# Mutational analysis of a minibinder against an MqsA family antitoxin

An isoleucine, set in a loop between two cysteines, marks one end of the binding site on this bacterial type II toxin-antitoxin system MqsA family antitoxin. From there the site crosses strands and a helix to an arginine-rich patch. The binder comprised 72 residues, forming two helices joined by a loop. None of the binders was made or assayed, so all structures and binding effects are computed predictions.

Target sequence: MQSNIQCGICSSDNVRTVREQFMAKYANVPIMLDSAEMYRCGDCGESFLSPEQARNVSKAVKAAARDQLGLLPPERIVEIRRNLSLSQEKMESLLGLGPKVVTRWENGRVLQSKAADDILRIMERLPEAVSVLKDIRESTRPRA

Starting binder: QEELRLLLRRILRIFRRILQRLFLHFLLNNDEAGGGDDEEDEKEEDKIYKMMQKMLRRFMRMMRKMMKEEAQ

Here is the predicted structure of the unmutated complex.
């Protein structure tokens, strides 16, 4: 970010980067980040987040929530999809999901539901589930 | 006079903290954002952040006006 950050309360230039614990509640789960980057004014003591720092905190909170809820991390979702030779769009189609849903799981912006997580784990262990899903989609395809 | 200045500064701090909480709440709960790529999502997030900064600046001007009037 820019080297000319000023405190929004007292307009001081004496602003430094600090790392502190950050507490949030997300998905009805209390989350504590051991270390989150933010700015602090050396003159008035106020701490604040830039947009980029806030985005980083949001992603860290979601990652911690995934771990606490026992959900697959994004990199594992990518691995499962690629091992099945599926694009994000194809996987969305097979699972009956809206556009970009798998994309958002994989970039960490959205947590998959527990049901979706279970299906992903099934697909990893039983790759023939992909063929079953293809058959289900063909047999239930609306006729024009 | 001095008590009013301290009260107004405390109110300013509370207001800024509320705006920060709202922005974080938006980031955490923006599960249905359109577009879907990171660049488009960040542009929308930045727009909201800028709107919140405008609100803070307007509040700051009001506070400074009140403190200037109190000094007279």
């Amino acid at each position: 970010m820019q080297s000319n950050i000023q405190c929004g309360i007292c307009s001081s230039d004496n602003v430094r980067t600090v790392r502190e614990q950050f507490m949030a509640k997300y998905a009805n789960v209390p989350i504590m980040l051991d270390s989150a980057e933010m700015y602090r004014c050396g003159d008035c003591g106020e701490s604040f987040l830039s947009p980029e720092q806030a985005r980083n905190v949001s992603k860290a909170v979601k990652a911690a929530a995934r771990d606490q809820l026992g959900l697959l991390p994004p990199e594992r979702i990518v691995e499962i999809r690629r091992n099945l030779s599926l694009s994000q769009e194809k996987m969305e189609s097979l699972l009956g999901l809206g556009p970009k849903v798998v994309t958002r799981w994989e970039n960490g912006r959205v947590l998959q539901s527990k049901a979706a997580d279970d299906i992903l784990r099934i697909m990893e262990r039983l790759p023939e589930a992909v063929s079953v899903l293809k058959d289900i989609r063909e047999s239930t395809r609306p006729r024009a | 006079q001095e008590e009013l200045r301290l009260l107004l500064r405390r109110i300013l701090r509370i207001f800024r903290r509320i705006l920060q909480r709202l922005f974080l709440h938006f980031l955490l709960n923006n599960d249905e954002a359109g577009g879907g790529d990171d660049e488009e999502d960040e542009k929308e997030e930045d727009k909201i952040y800028k709107m919140m900064q405008k609100m803070l600046r307007r509040f700051m001007r009001m506070m400074r006006k009140m403190m200037k009037e109190e000094a007279q």

All mutations were in the binder, and target residues are identified as such. Each mutant was built on, and compared with, the running best, initially the starting binder.

## 1. R13→Y + R17→I + Y49→P

R13 lay against target I9 and E46, R17 formed a salt bridge with the same glutamate, and Y49 rested on target P51. The mutant was predicted to destabilize the complex severely, and no reliable pose emerged. Proline may have disrupted the second helix, although two positive charges were also removed.

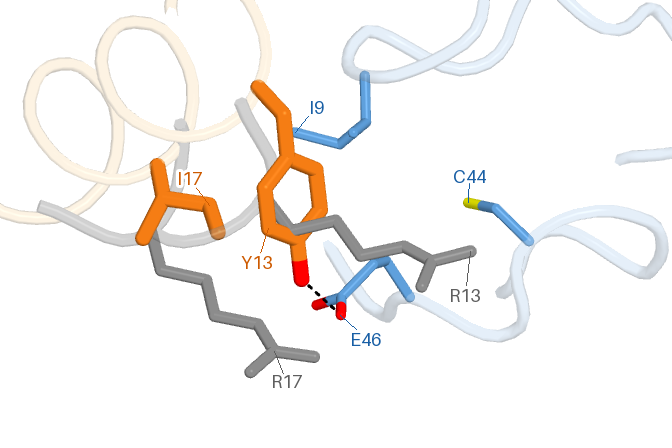
R13→Y and R17→I near target I9, C44 and E46, with old side chains in gray, new ones in orange and target residues in blue. Each close-up shows one of several predicted models, with close polar atoms joined by dashes; the description keeps to bonds found in a majority of the models.

## 2. R17→Q + E32→D

R17 paired with target E46, while the loop residue E32 only grazed target R104. Predicted binding was essentially unchanged, and neither mutation was kept. Q17 scarcely reached the glutamate and D32 had no stable contact, suggesting that this salt bridge was dispensable.

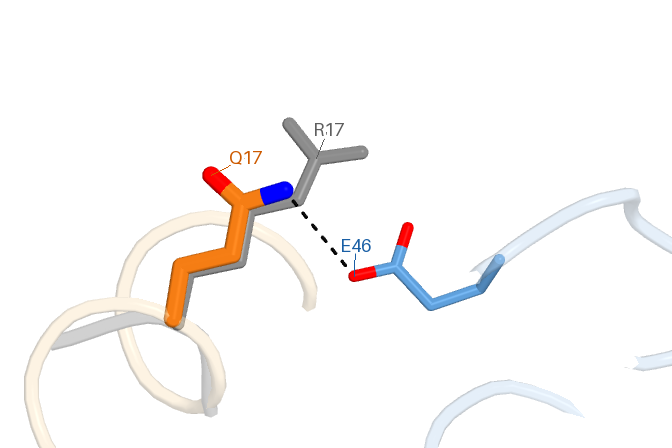
R17→Q beside target E46.

## 3. Q20→H + E45→Q

Q20 contacted target F48 and L49, hydrogen-bonding to the latter's backbone, and E45 bridged target R55 and R109. A weaker binder was expected. H20 retained only the phenylalanine contact, and Q45 only a hydrogen bond to target R55. Losing either the backbone bond or the charge pairing could explain the decline.

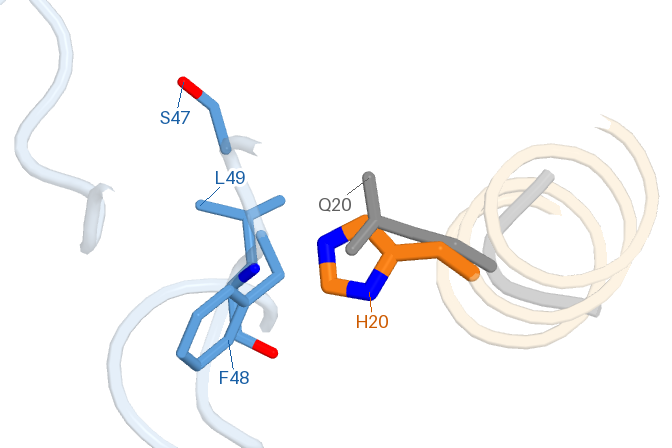
Q20→H beside target S47, F48 and L49.

## 4. F23→Y + E42→Q + E45→D

F23 sat on target A54. E42 and E45 both lay along target R55, with E42 near the like-charged target E52 and E45 also reaching target R109. Together the mutations were predicted to destabilize the complex. Y23 and Q42 preserved their packing, but D45 paired only with target R109, perhaps being too short to span both arginines.

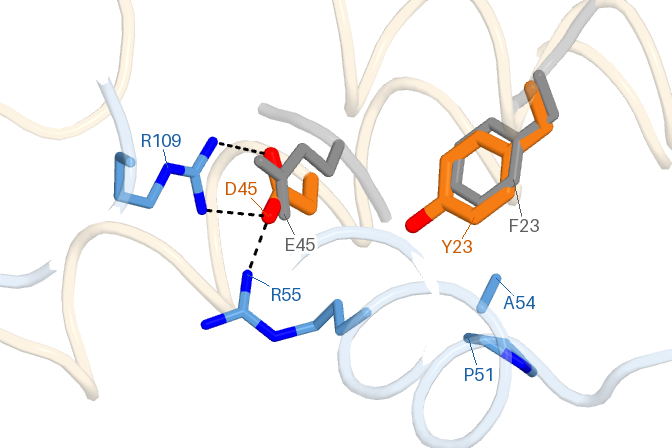
E45→D and F23→Y with target P51, A54, R55 and R109.

## 5. E42→Q + D46→Q

E42 leaned on target R55, with which D46 formed a salt bridge. Neutralizing both was expected to give a weaker binder. Q42 stayed against the arginine, whereas Q46 merely brushed target P51, and binder D38 lost its bonds to target N107 and R109. Any relief of repulsion from target E52 apparently failed to offset these losses.

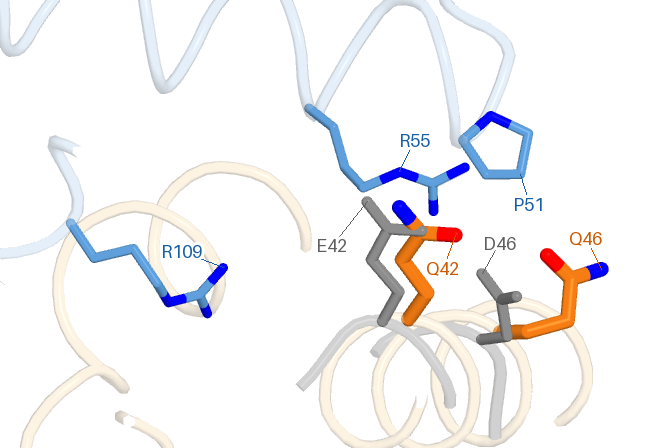
E42→Q and D46→Q with target P51, R55 and R109.

## 6. L12→Y + E42→L

L12 made a hydrophobic contact with target I9, and E42 lay against target R55. This pair was expected to be a much weaker binder and could not be placed with confidence. Added bulk beside the cysteine loop and lost charge beside the arginine were both plausible causes.

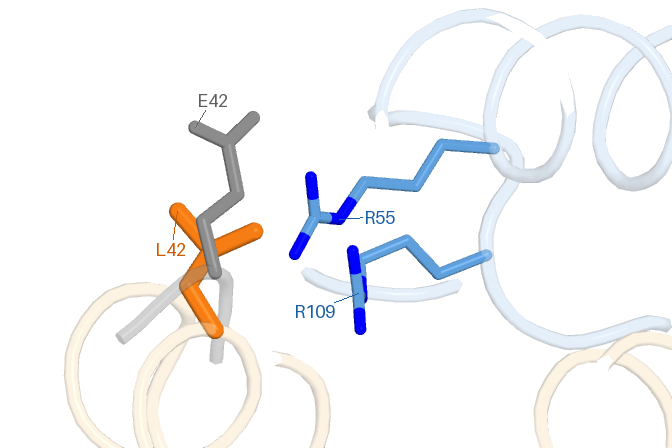
E42→L near target R55 and R109.

## 7. L27→Y + D46→N + M60→L

L27 nestled against A54, R55 and S58 of the target helix, D46 paired with target R55, and M60 skimmed target G8 and I9. Strong destabilization was predicted, with no dependable pose. Tyrosine may have been too large for the leucine's place, but the removal of an acid confounded that reading.

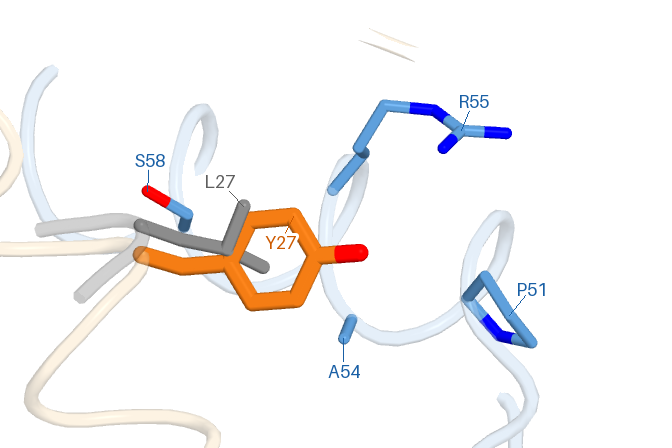
L27→Y with target P51, A54, R55 and S58.

## 8. R16→N + M60→R

R16 contacted target I9 and F48, formed a salt bridge with target E46 and hydrogen-bonded to the target S47 backbone. M60 hardly touched the cysteine loop. The mutations were predicted to stabilize the complex, and this mutant became the running best. N16 kept only target I9, but R60 hydrogen-bonded to target S11 and the G8 backbone, and binder Y49 gained a bond to the target L49 backbone. These bonds may have outweighed those surrendered, though neither mutation was tested alone.

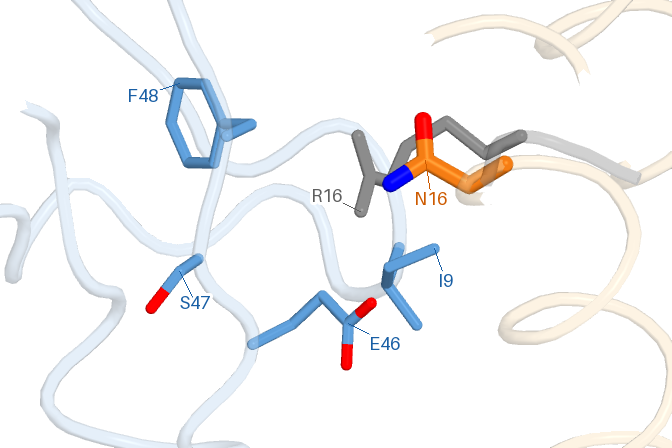
R16→N with target I9, E46, S47 and F48.

## 9. R13→T + F23→Y + E42→D + E45→Q

R13 touched target E46, and F23 touched target P51 and A54. Both glutamates now formed salt bridges with target R55, and E45 also with target R109. The combination was expected to be a weaker binder. T13 held its contact, Y23 lost the proline, D42 turned to target R109, and Q45 simply rested on target R55. Reduced charge pairing with that arginine was a likely contributor.

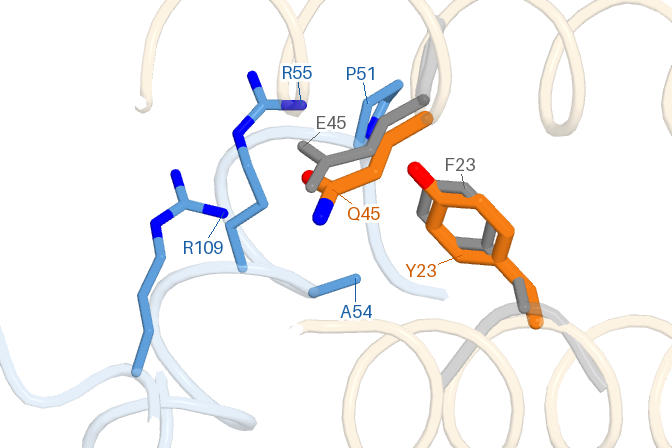
F23→Y and E45→Q with target P51, A54, R55 and R109.

## 10. L12→K + R13→Y + Y49→S + R60→Y

L12 and R13 contacted target I9 and E46, respectively. Y49 covered target S50 and P51 and bonded to the L49 backbone, while R60 bonded to target G8 and S11. The prediction was severe destabilization, without a credible pose. Both hydrophobic and polar contacts had been altered, so no single cause could be assigned.

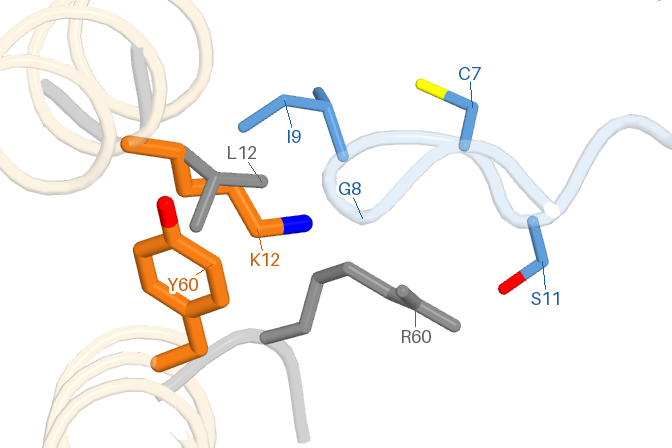
R60→Y and L12→K with target C7, G8, I9 and S11.

## 11. D38→E + Y49→M

D38 paired with target R109, and Y49 engaged target L49, S50 and P51. The result was expected to be a far weaker binder. E38 switched to target K59, while M49 retained only the proline contact. Methionine has neither a ring nor a hydroxyl, which probably cost the packing and backbone hydrogen bond that tyrosine had supplied.

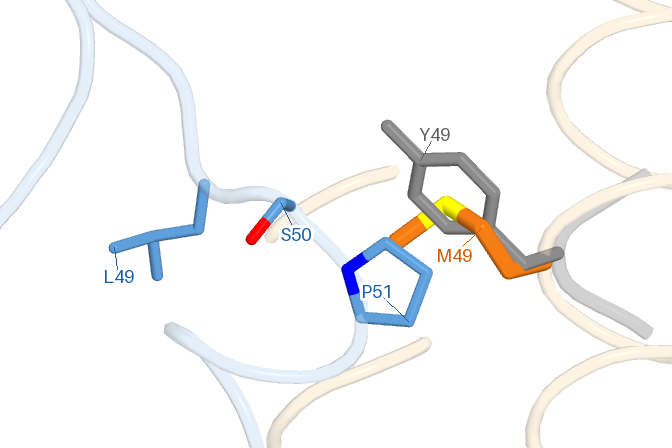
Y49→M beside target L49, S50 and P51.

## 12. R9→M + R13→K + D41→I

R9 only grazed target I9, C10 and C44, R13 touched target E46, and D41 scarcely met target R109. This mutant was expected to be a stronger binder and replaced the running best. M9 settled on target I9, and I41 on target R109. K13 lay across target I9, C44 and E46, hydrogen-bonding to the C44 backbone. Closer packing at both ends of the site probably helped.

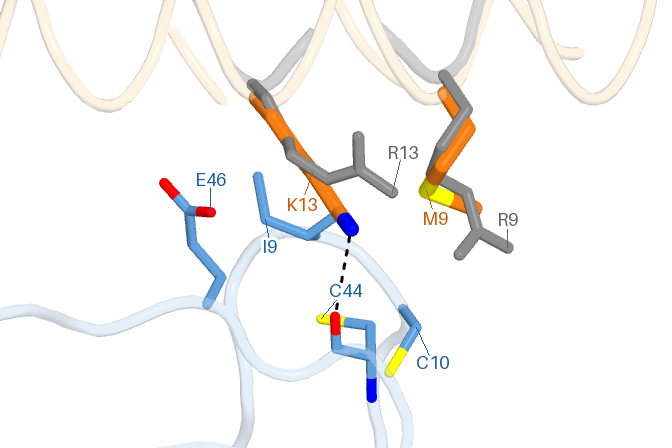
R13→K and R9→M with target I9, C10, C44 and E46.

## 13. L12→R + D38→A + E42→F

L12 rested on target I9, D38 bonded to target N107 and R109, and E42 touched target R55 while pairing with target R109. The complex was predicted to be greatly destabilized. R12 gained hydrogen bonds to the target G8 and I9 backbone, but A38 lost contact and F42 offered only packing. Stripping two acids from the basic patch may have dominated.

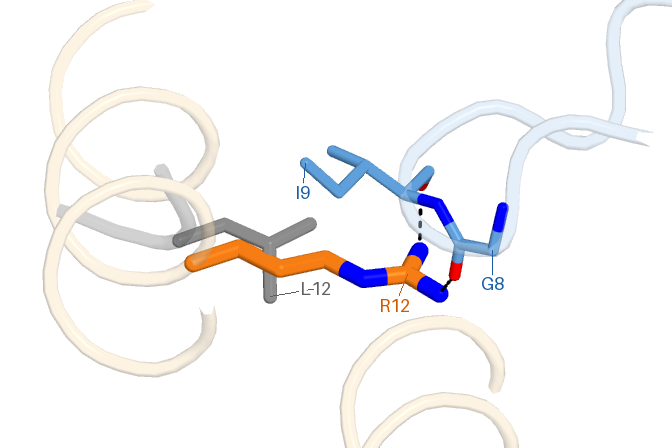
L12→R beside target G8 and I9.

## 14. K13→R + E32→F + D37→E + R60→A

K13 contacted target I9, C44 and E46, and R60 bonded to target G8 and S11. E32 had no regular partner, and D37 brushed target K100. Predicted stability hardly moved, and the running best was retained. R13, F32 and E37 made only glancing contacts and A60 none, while binder F23 regained target P51. The contacts did not explain this tolerance, which cautioned against crediting K13 or R60 alone for earlier gains.

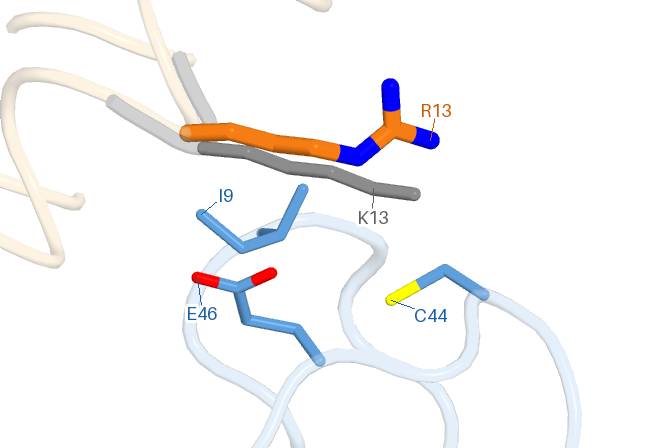
K13→R with target I9, C44 and E46.

## 15. G36→M + D37→S + D38→E + F59→K

G36 barely reached target K100 and R104, and D37 grazed the same lysine. D38 bonded to target N107 and R109, whereas F59 had no lasting contact. These mutations were predicted to stabilize the complex and were carried forward. The M36 backbone hydrogen-bonded to target R104, E38 preserved both bonds of the aspartate, and S37 and K59 stayed clear of the target. A better-seated loop was one possible cause. The acceptance of E38 also pointed to Y49→M as the likelier liability in mutant 11.

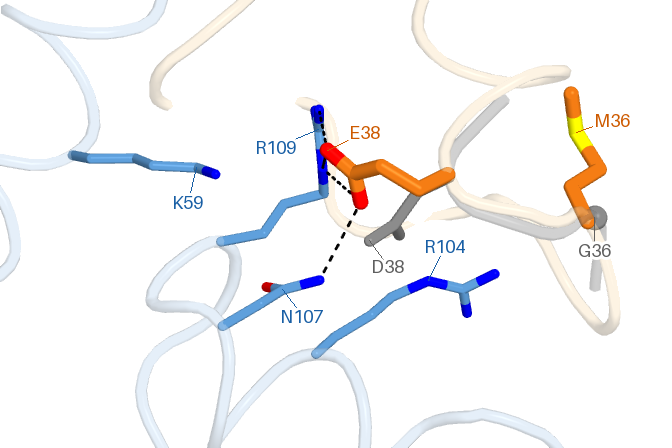
D38→E and G36→M with target K59, R104, N107 and R109.

## 16. L12→Y + L28→I + D31→E + I41→N

L28 fitted against target Y26, S58, V61 and K62, while L12, D31 and I41 touched target I9, V110 and R109, respectively. A much weaker binder was expected. Y12 added a hydrogen bond to the target G8 backbone and E31 kept its contact, but I28 no longer packed against target K62, and N41 largely withdrew. Binder M9 also left target I9, suggesting looser packing in several places.

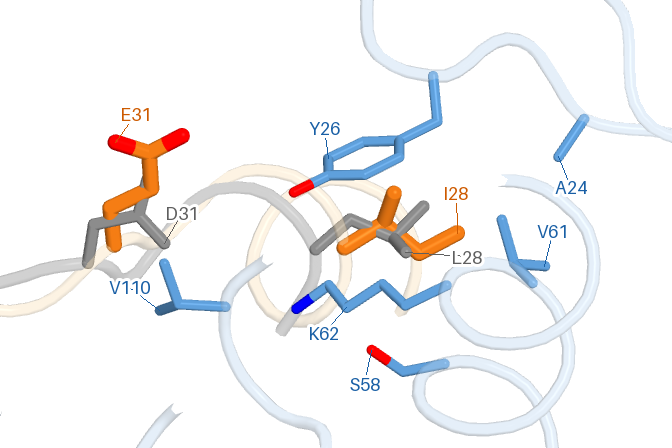
L28→I and D31→E with target Y26, S58, V61, K62 and V110.

## 17. A33→E + E45→L + L56→M

A33 skimmed target R104, E45 bridged target R55 and R109, and L56 rested on target G8. The mutant was predicted to destabilize the complex sharply. M56 shifted to target I9, while E33 and L45 made no stable contacts. The binder loop also lost its backbone bonds to target R104. Removing the acid between the arginines may have loosened this whole region.

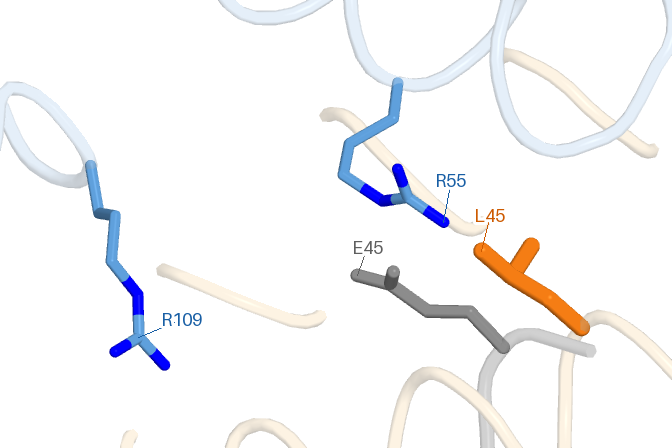
E45→L near target R55 and R109.

## 18. Q1→N + I14→R

Neither Q1 nor I14 had a persistent contact with the target. The mutant was expected to bind about as well as the running best and was not adopted. N1 and R14 likewise stayed out of the interface, consistent with the neutral result.

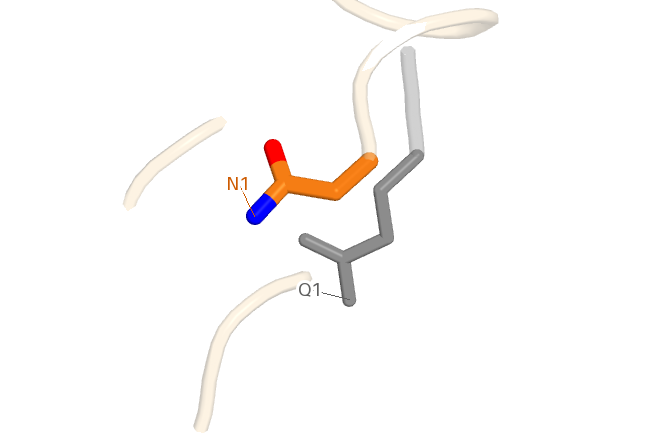
Q1→N, with no target residue close enough to be drawn.

## What the predictions favored

The best design was mutant 15, which also carried the mutations of mutants 8 and 12. It had a confidently modelled interface and was expected to be a far stronger binder than the starting design.

Final binder: QEELRLLLMRILKIFNRILQRLFLHFLLNNDEAGGMSEEEIEKEEDKIYKMMQKMLRRKRRMMRKMMKEEAQ

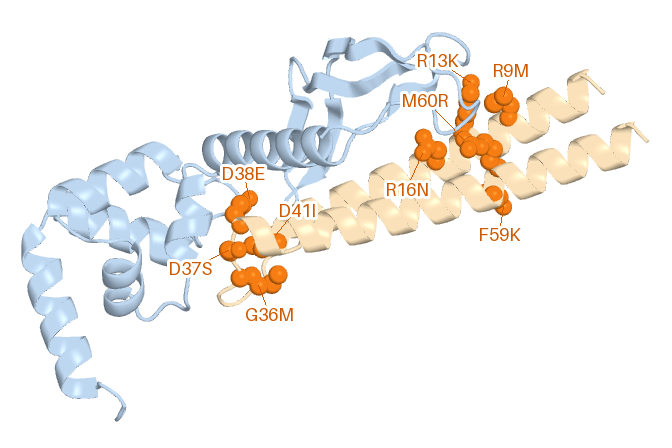
The final complex, with the target in pale blue, the binder in pale orange and side chains differing from the start as orange spheres.

Because mutations always came in groups, the preferences at individual positions remained inferences. At the cysteine loop, the predictions favored hydrophobic M9 and L12 against target I9. K13 and R60 added backbone hydrogen bonds nearby but appeared replaceable, as did the salt bridges to target E46. In the middle of the site, they favored F23, L24, L27 and L28 against the target helix, with Q20 and Y49 hydrogen-bonding to the target L49 backbone. Around target R55 and R109, they favored acids at binder positions 38, 42, 45 and 46, hydrophobic I41, and a loop backbone able to bond to target R104.

The changes to avoid were replacing L12 with an aromatic or basic residue, substituting Y49, altering the leucines at 27 and 28, and neutralizing or shortening E42 and E45. Every mutant that did any of these was expected to be a weaker binder.